The target is a phage protein from Eubacteriales.

Target sequence: MRITIKDESLIETLKEYAEIQGASTFQYTEDLLRKSISGLLAYKLVFLYHDGTQTEETHFYSPKDLAESVRAADFLLENPTKLFDGRRIIGWQVWQNGNLIEEKNKGERENE

Starting minibinder sequence: MSEKAREKLDFAEELLDKLRENPGYMSPAQAIFLPLFISWSLEKGIITEEEYERLMELYFKAEEGDVEASRELVEFLLSVVKRARQ

The predicted pose of the binder on its target:
């Protein structure tokens, strides 16, 4: 994929900051985008299990990748199926910057 | 077959097509969905216990980056999707 920046003022600013950091304009721009995406768009997906435990957070920097993972998690909620570790997902949560953005729950602990 | 079930099978095929394009590198969505789809297929009687064991073996190898296991997993699961649609 190629992206073209046409704003000459932005291009000059990027060149100046890259020079200050001792980096190429390309490398500086790529690092800036990576940091901005991590700080603004990084999402955490958490699964809740039938035994009251939850999974470590999975981090996403692409909204498409997050949405695909949520669609996969929704499959589990509609078709209750045990994972290899014997746990069953009963909900998921999406967090950003410590805020709960979205969630779905099918209930709390269930008898097995 | 319900519209919901059809949508899930369409999503399965979408993820499998993407894995076929980049075998040996499983995305987070694929890692979450594929073992669940395999388990669901067993529960619904679409696959046998022998097929389940083989598919899970392929899944673990594919998750670790095995390219040939990824290709075999994809072809096997696409055949499972076809069975589920019939």

Every structure and binding outcome here comes from prediction, and nothing has been measured.

Problem: What does L36F+F60Y, in the binder's helices 2 and 3, do to the starting design?

Solution: Predicted binding is greatly improved, and this variant becomes the current lead. The starting design has no reliable placement on the target, whereas F36 now rests against target L76, N79 and T81. Y60 makes no consistent contact. The larger ring at 36 may anchor the interface, but neither mutation is tested alone.

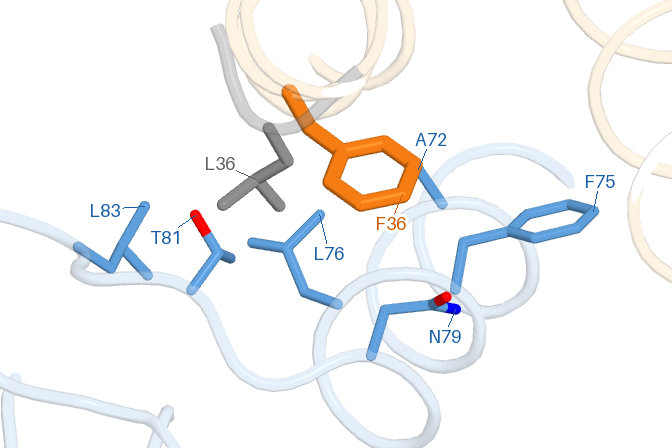
L36F is shown with the old side chain in gray, the new one in orange, and target residues, including L76, N79 and T81, in blue. These views use one predicted model apiece and draw its polar contacts as dashes; only those that persist from model to model count as bonds in the text.

Problem: How does I32E, in helix 2, compare with the current lead?

Solution: It is expected to reduce affinity and is dropped. I32 sits against target F47, A72 and L76, while glutamate touches F47 and S69 and loses the other two. A charged group probably suits this nonpolar patch poorly.

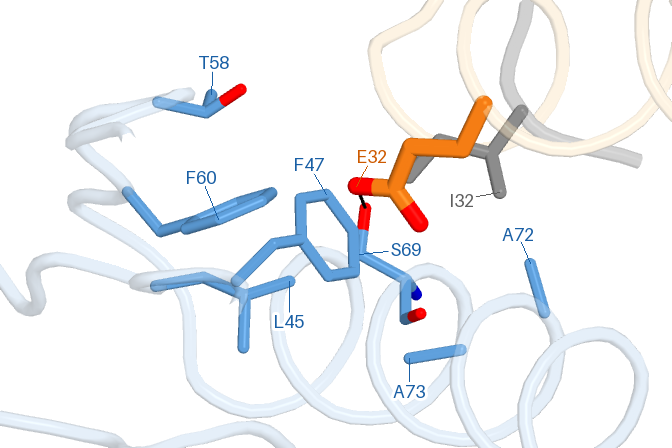
Binder mutation I32E is shown near target F47, S69 and A72.

Problem: What follows from F11Q in helix 1?

Solution: The modelled interaction gets much weaker. F11 spans target E68, R71, A72 and F75, and with glutamine the binder can no longer be placed with confidence. The broad aromatic face seems to provide packing that a flexible amide cannot, and F11 stays.

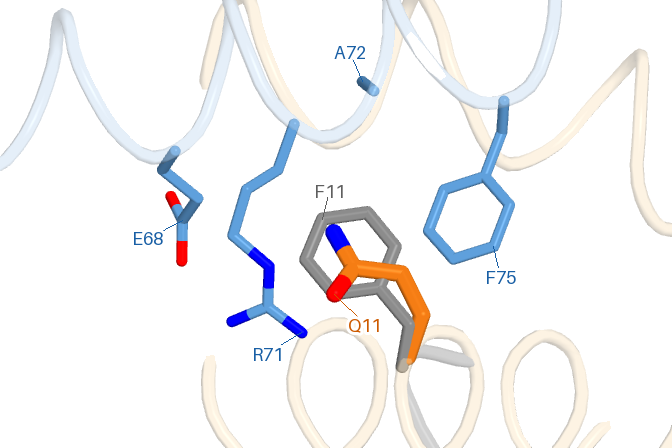
The F11Q variant is laid onto the earlier design's pose beside target E68, R71, A72 and F75.

Problem: How does L15I+I32M, in helices 1 and 2, fare?

Solution: This variant is expected to be a weaker binder and is set aside. L15 lies against target E68, which isoleucine only grazes. Methionine at 32 keeps target F47 but trades A72 and L76 for L45 and S69. Both mutations are nonpolar, so shape probably matters, though either could be responsible.

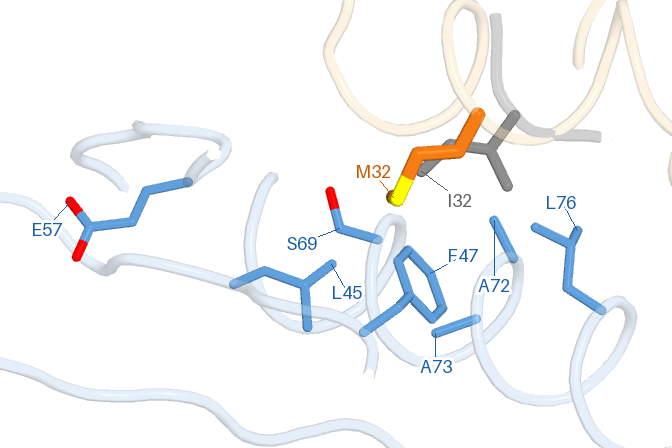
Binder mutation I32M is shown among target L45, F47, S69, A72 and L76.

Problem: What is the effect of K8I in helix 1?

Solution: It is expected to enhance affinity and joins the current lead. K8 touches target F75 and hydrogen-bonds to N79, whereas isoleucine gives up that bond and packs against both. Nonpolar packing may be worth more here than a hydrogen bond for which water competes.

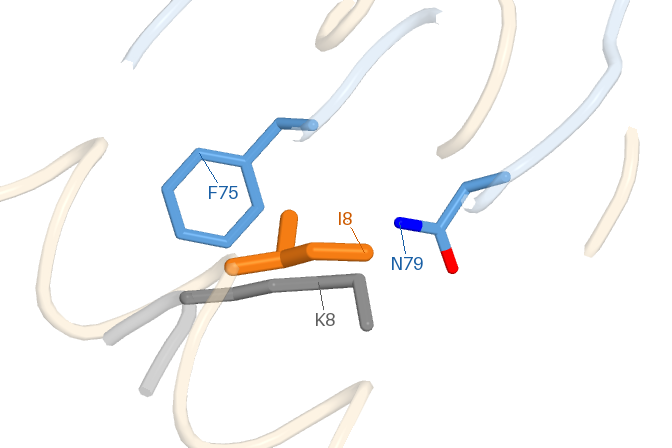
Binder mutation K8I is shown beside target F75 and N79.

Problem: What happens with A29G in helix 2?

Solution: Predicted binding is essentially unchanged, and A29 stays. Glycine loses alanine's contact with target E68 but keeps the backbone hydrogen bond to S69, which needs no side chain. Binder S27 gains a hydrogen bond to target E68, and binder E14 no longer sits close to that like charge, so gains and losses may cancel.

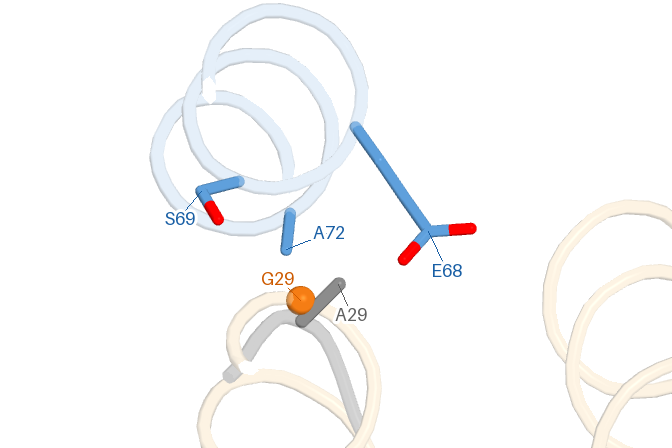
Binder mutation A29G is shown with target E68, S69 and A72.

Problem: Does M56F, in helix 3, alter the prediction?

Solution: The modelled interaction stays about as strong, so the mutation is not kept. Methionine and phenylalanine both lie against target F84, and the ring finds no new partner.

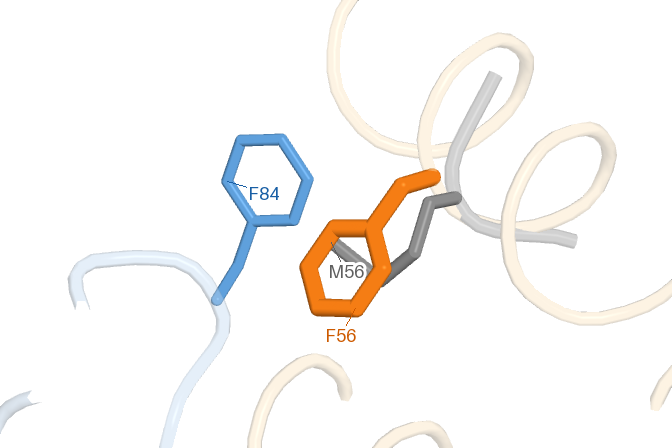
Binder mutation M56F is shown next to target F84.

Problem: What does K18E+F36E, in helices 1 and 2, do?

Solution: Predicted binding is sharply reduced, with no dependable pose, and the current lead stands. K18 forms a salt bridge with target E68, while F36 contacts target F75, L76, N79 and T81. The pair would put one acid beside another and replace a well-packed ring with a charge. Either could hurt.

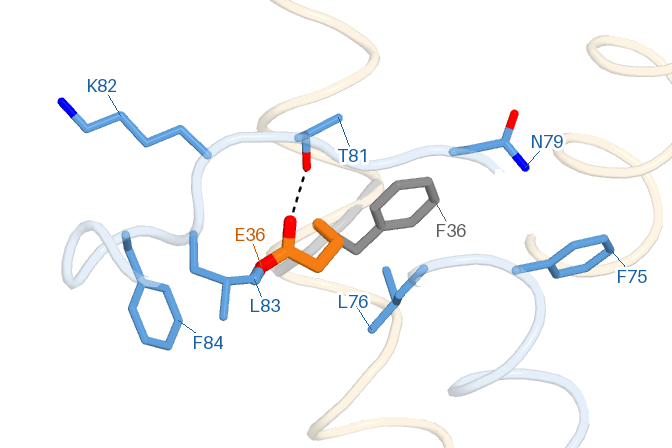
Binder mutation F36E is shown near target F75, L76, N79 and T81.

Problem: How does the design respond to I8E in helix 1?

Solution: A much weaker binder is expected, so I8 remains. Glutamate still touches target F75 and exchanges packing against N79 for a hydrogen bond. Elsewhere, binder I32 loses target L76, and binder Y60 loses the contact with target F84 that it has in the current lead. As with lysine, a charge at 8 seems less suitable than a nonpolar group.

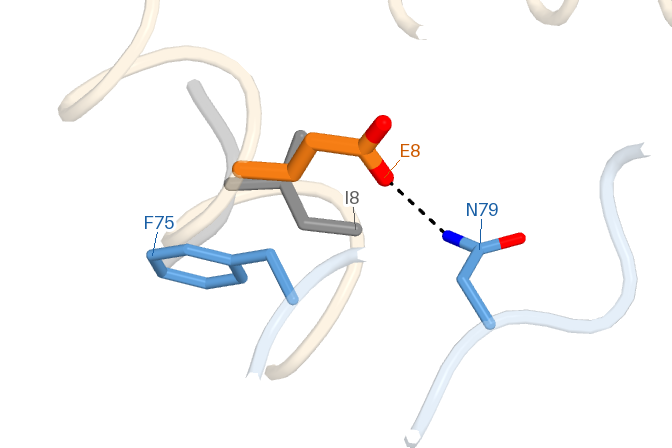
Binder mutation I8E is shown with target F75 and N79.

Problem: What about I8L at the same position?

Solution: Predicted binding holds about level, and isoleucine is retained. Leucine meets the same target residues, F75 and N79, although binder Y60 loses target F84. The site appears to accept either branched hydrocarbon.

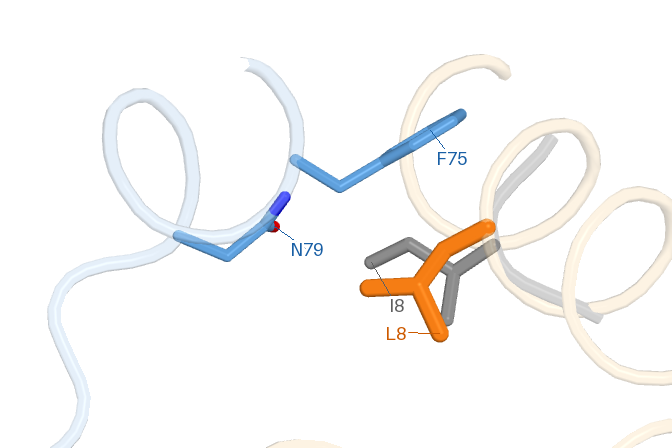
Binder mutation I8L is shown alongside target F75 and N79.

Problem: What comes of L15H in helix 1?

Solution: The modelled interaction gets weaker, and L15 stays. Leucine rests against target E68, but histidine hardly reaches it. Isoleucine loses the same contact, which suggests that leucine's shape fits this spot.

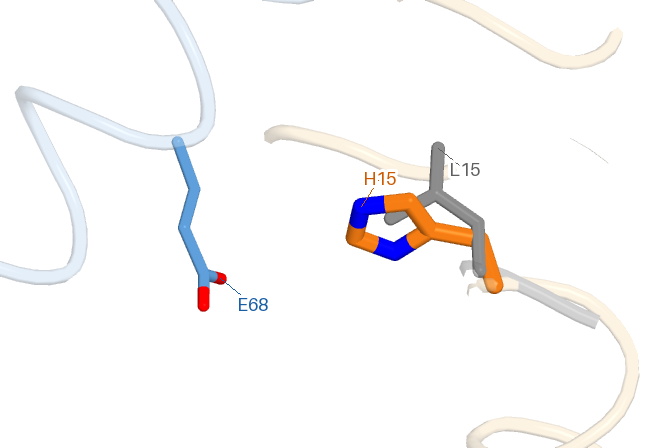
Binder mutation L15H is shown beside target E68.

Problem: How does K4Y+P35V, in helices 1 and 2, compare?

Solution: The pair is expected to reduce affinity greatly and is discarded. K4 only brushes target E78 and N79, while tyrosine packs against F75 and N79 and hydrogen-bonds to the latter. Binder F11 also gains target E68. However, binder I8 loses target N79, and valine fails to keep proline's contact with target F84. Crowding near I8 or an altered helix 2 might outweigh the gains, but the mutations are not separated.

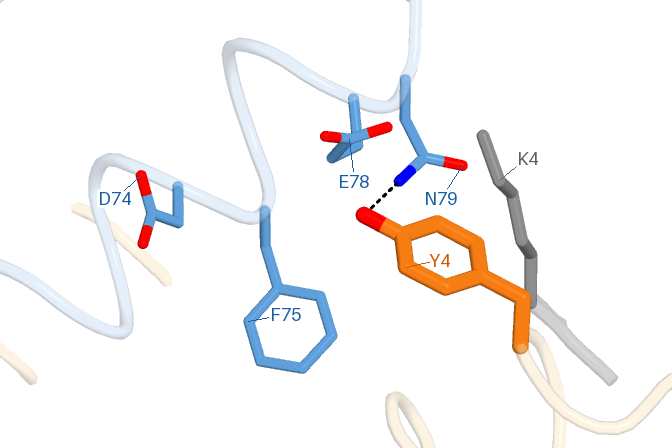
Binder mutation K4Y is shown near target F75, E78 and N79.

Problem: What does F36Y do in helix 2?

Solution: Predicted binding is reduced, so F36 is kept. Tyrosine retains target L76, N79 and T81, exchanges F75 for L83, and hydrogen-bonds to the N79 backbone. These contacts do not clearly explain the result, though losing F75 or partly burying a hydroxyl may be costly.

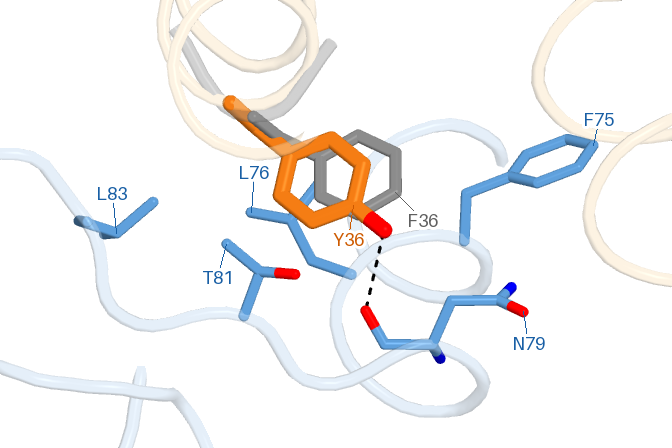
Binder mutation F36Y is shown among target F75, L76, N79, T81 and L83.

Problem: What results from K18E+A29G, in helices 1 and 2?

Solution: Expected affinity is about the same, and neither mutation is adopted. At 18, the salt bridge to target E68 becomes a pairing of like charges. G29 loses packing against E68 but keeps its backbone bond to target S69. Possibly in compensation, binder S27 bonds to E68, binder P28 meets target D65, and binder E14 is no longer close to E68. The salt bridge seems dispensable here, which points toward F36E as the main liability in K18E+F36E.

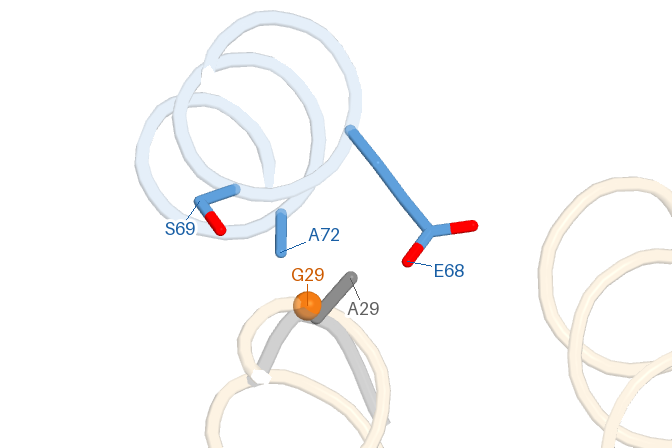
Binder mutation A29G is shown beside target E68, S69 and A72.

Problem: How does S27E+F33V, in a loop and helix 2, fare?

Solution: The modelled interaction gets far weaker, leaving the current lead in place. S27 barely reaches target E68, and glutamate brings a like charge close to it. Valine at 33 touches target A72 instead of F75. Amid other shifts, including some new contacts, binder L15 loses target E68 and binder A29 loses its bond to target S69. Repulsion and lost aromatic packing are both plausible causes.

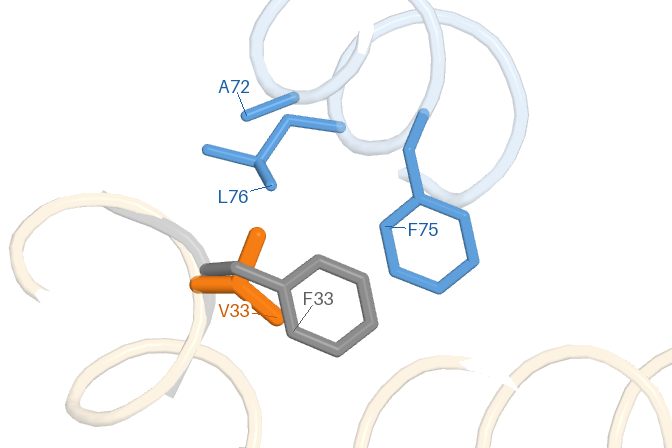
Binder mutation F33V is shown with target A72, F75 and L76.

Problem: What is the effect of M56K in helix 3?

Solution: Predicted binding is improved, and this variant becomes the current lead. Lysine lies against target F84 as methionine does, presumably through its hydrocarbon stem. Binder I38 and Y59 now reach F84 too, and binder S39 hydrogen-bonds to the backbone of target K82. The benefit may therefore come from how the neighbors settle.

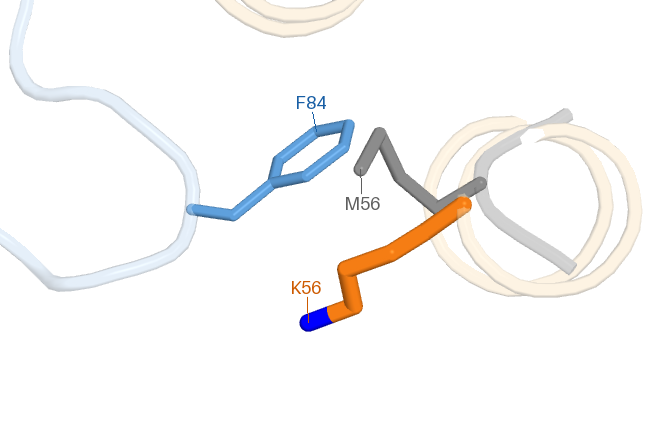
Binder mutation M56K is shown beside target F84.

Problem: What happens with I38Y in helix 2?

Solution: It is expected to give a weaker binder and is not kept. Both side chains touch target F84, so the contacts leave the difference unexplained.

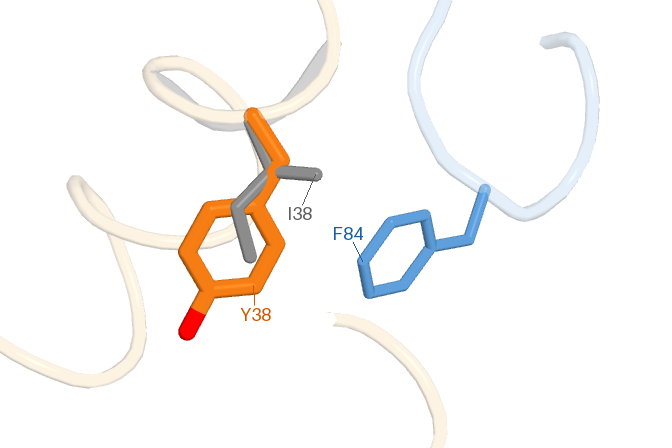
Binder mutation I38Y is shown next to target F84.

The best design overall carries K8I+L36F+M56K+F60Y. It has a confidently modelled interface and is expected to be a far stronger binder than the starting design.

Final sequence: MSEKAREILDFAEELLDKLRENPGYMSPAQAIFLPFFISWSLEKGIITEEEYERLKELYYKAEEGDVEASRELVEFLLSVVKRARQ

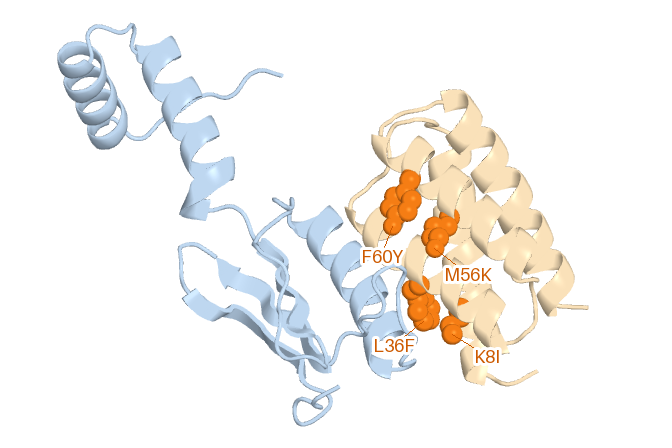
The final complex is shown with the target in pale blue, the binder in pale orange, and side chains that differ from the start as orange spheres.

The predictions favor nonpolar coverage of the target helix bearing A72, F75 and L76. On the binder, that means phenylalanine at 11 and 36, isoleucine or leucine at 8, isoleucine at 32, and leucine at 15 against nearby target E68. Binder F33 and P35 also look worth keeping, although each is changed only in a pair.

A second patch forms around target F84, which meets binder P35, I38, Y52, K56, Y59 and Y60. Here the models prefer lysine to methionine at 56 and isoleucine to tyrosine at 38. Polar contacts accompany the packing, including binder E14 with target R71, binder S39 with the backbone of target K82, and binder E43 with target T81.

The predictions argue against charges at binder positions 8, 32 and probably 36, against glutamine at 11, and against trading established packing for an extra hydrogen bond to target N79.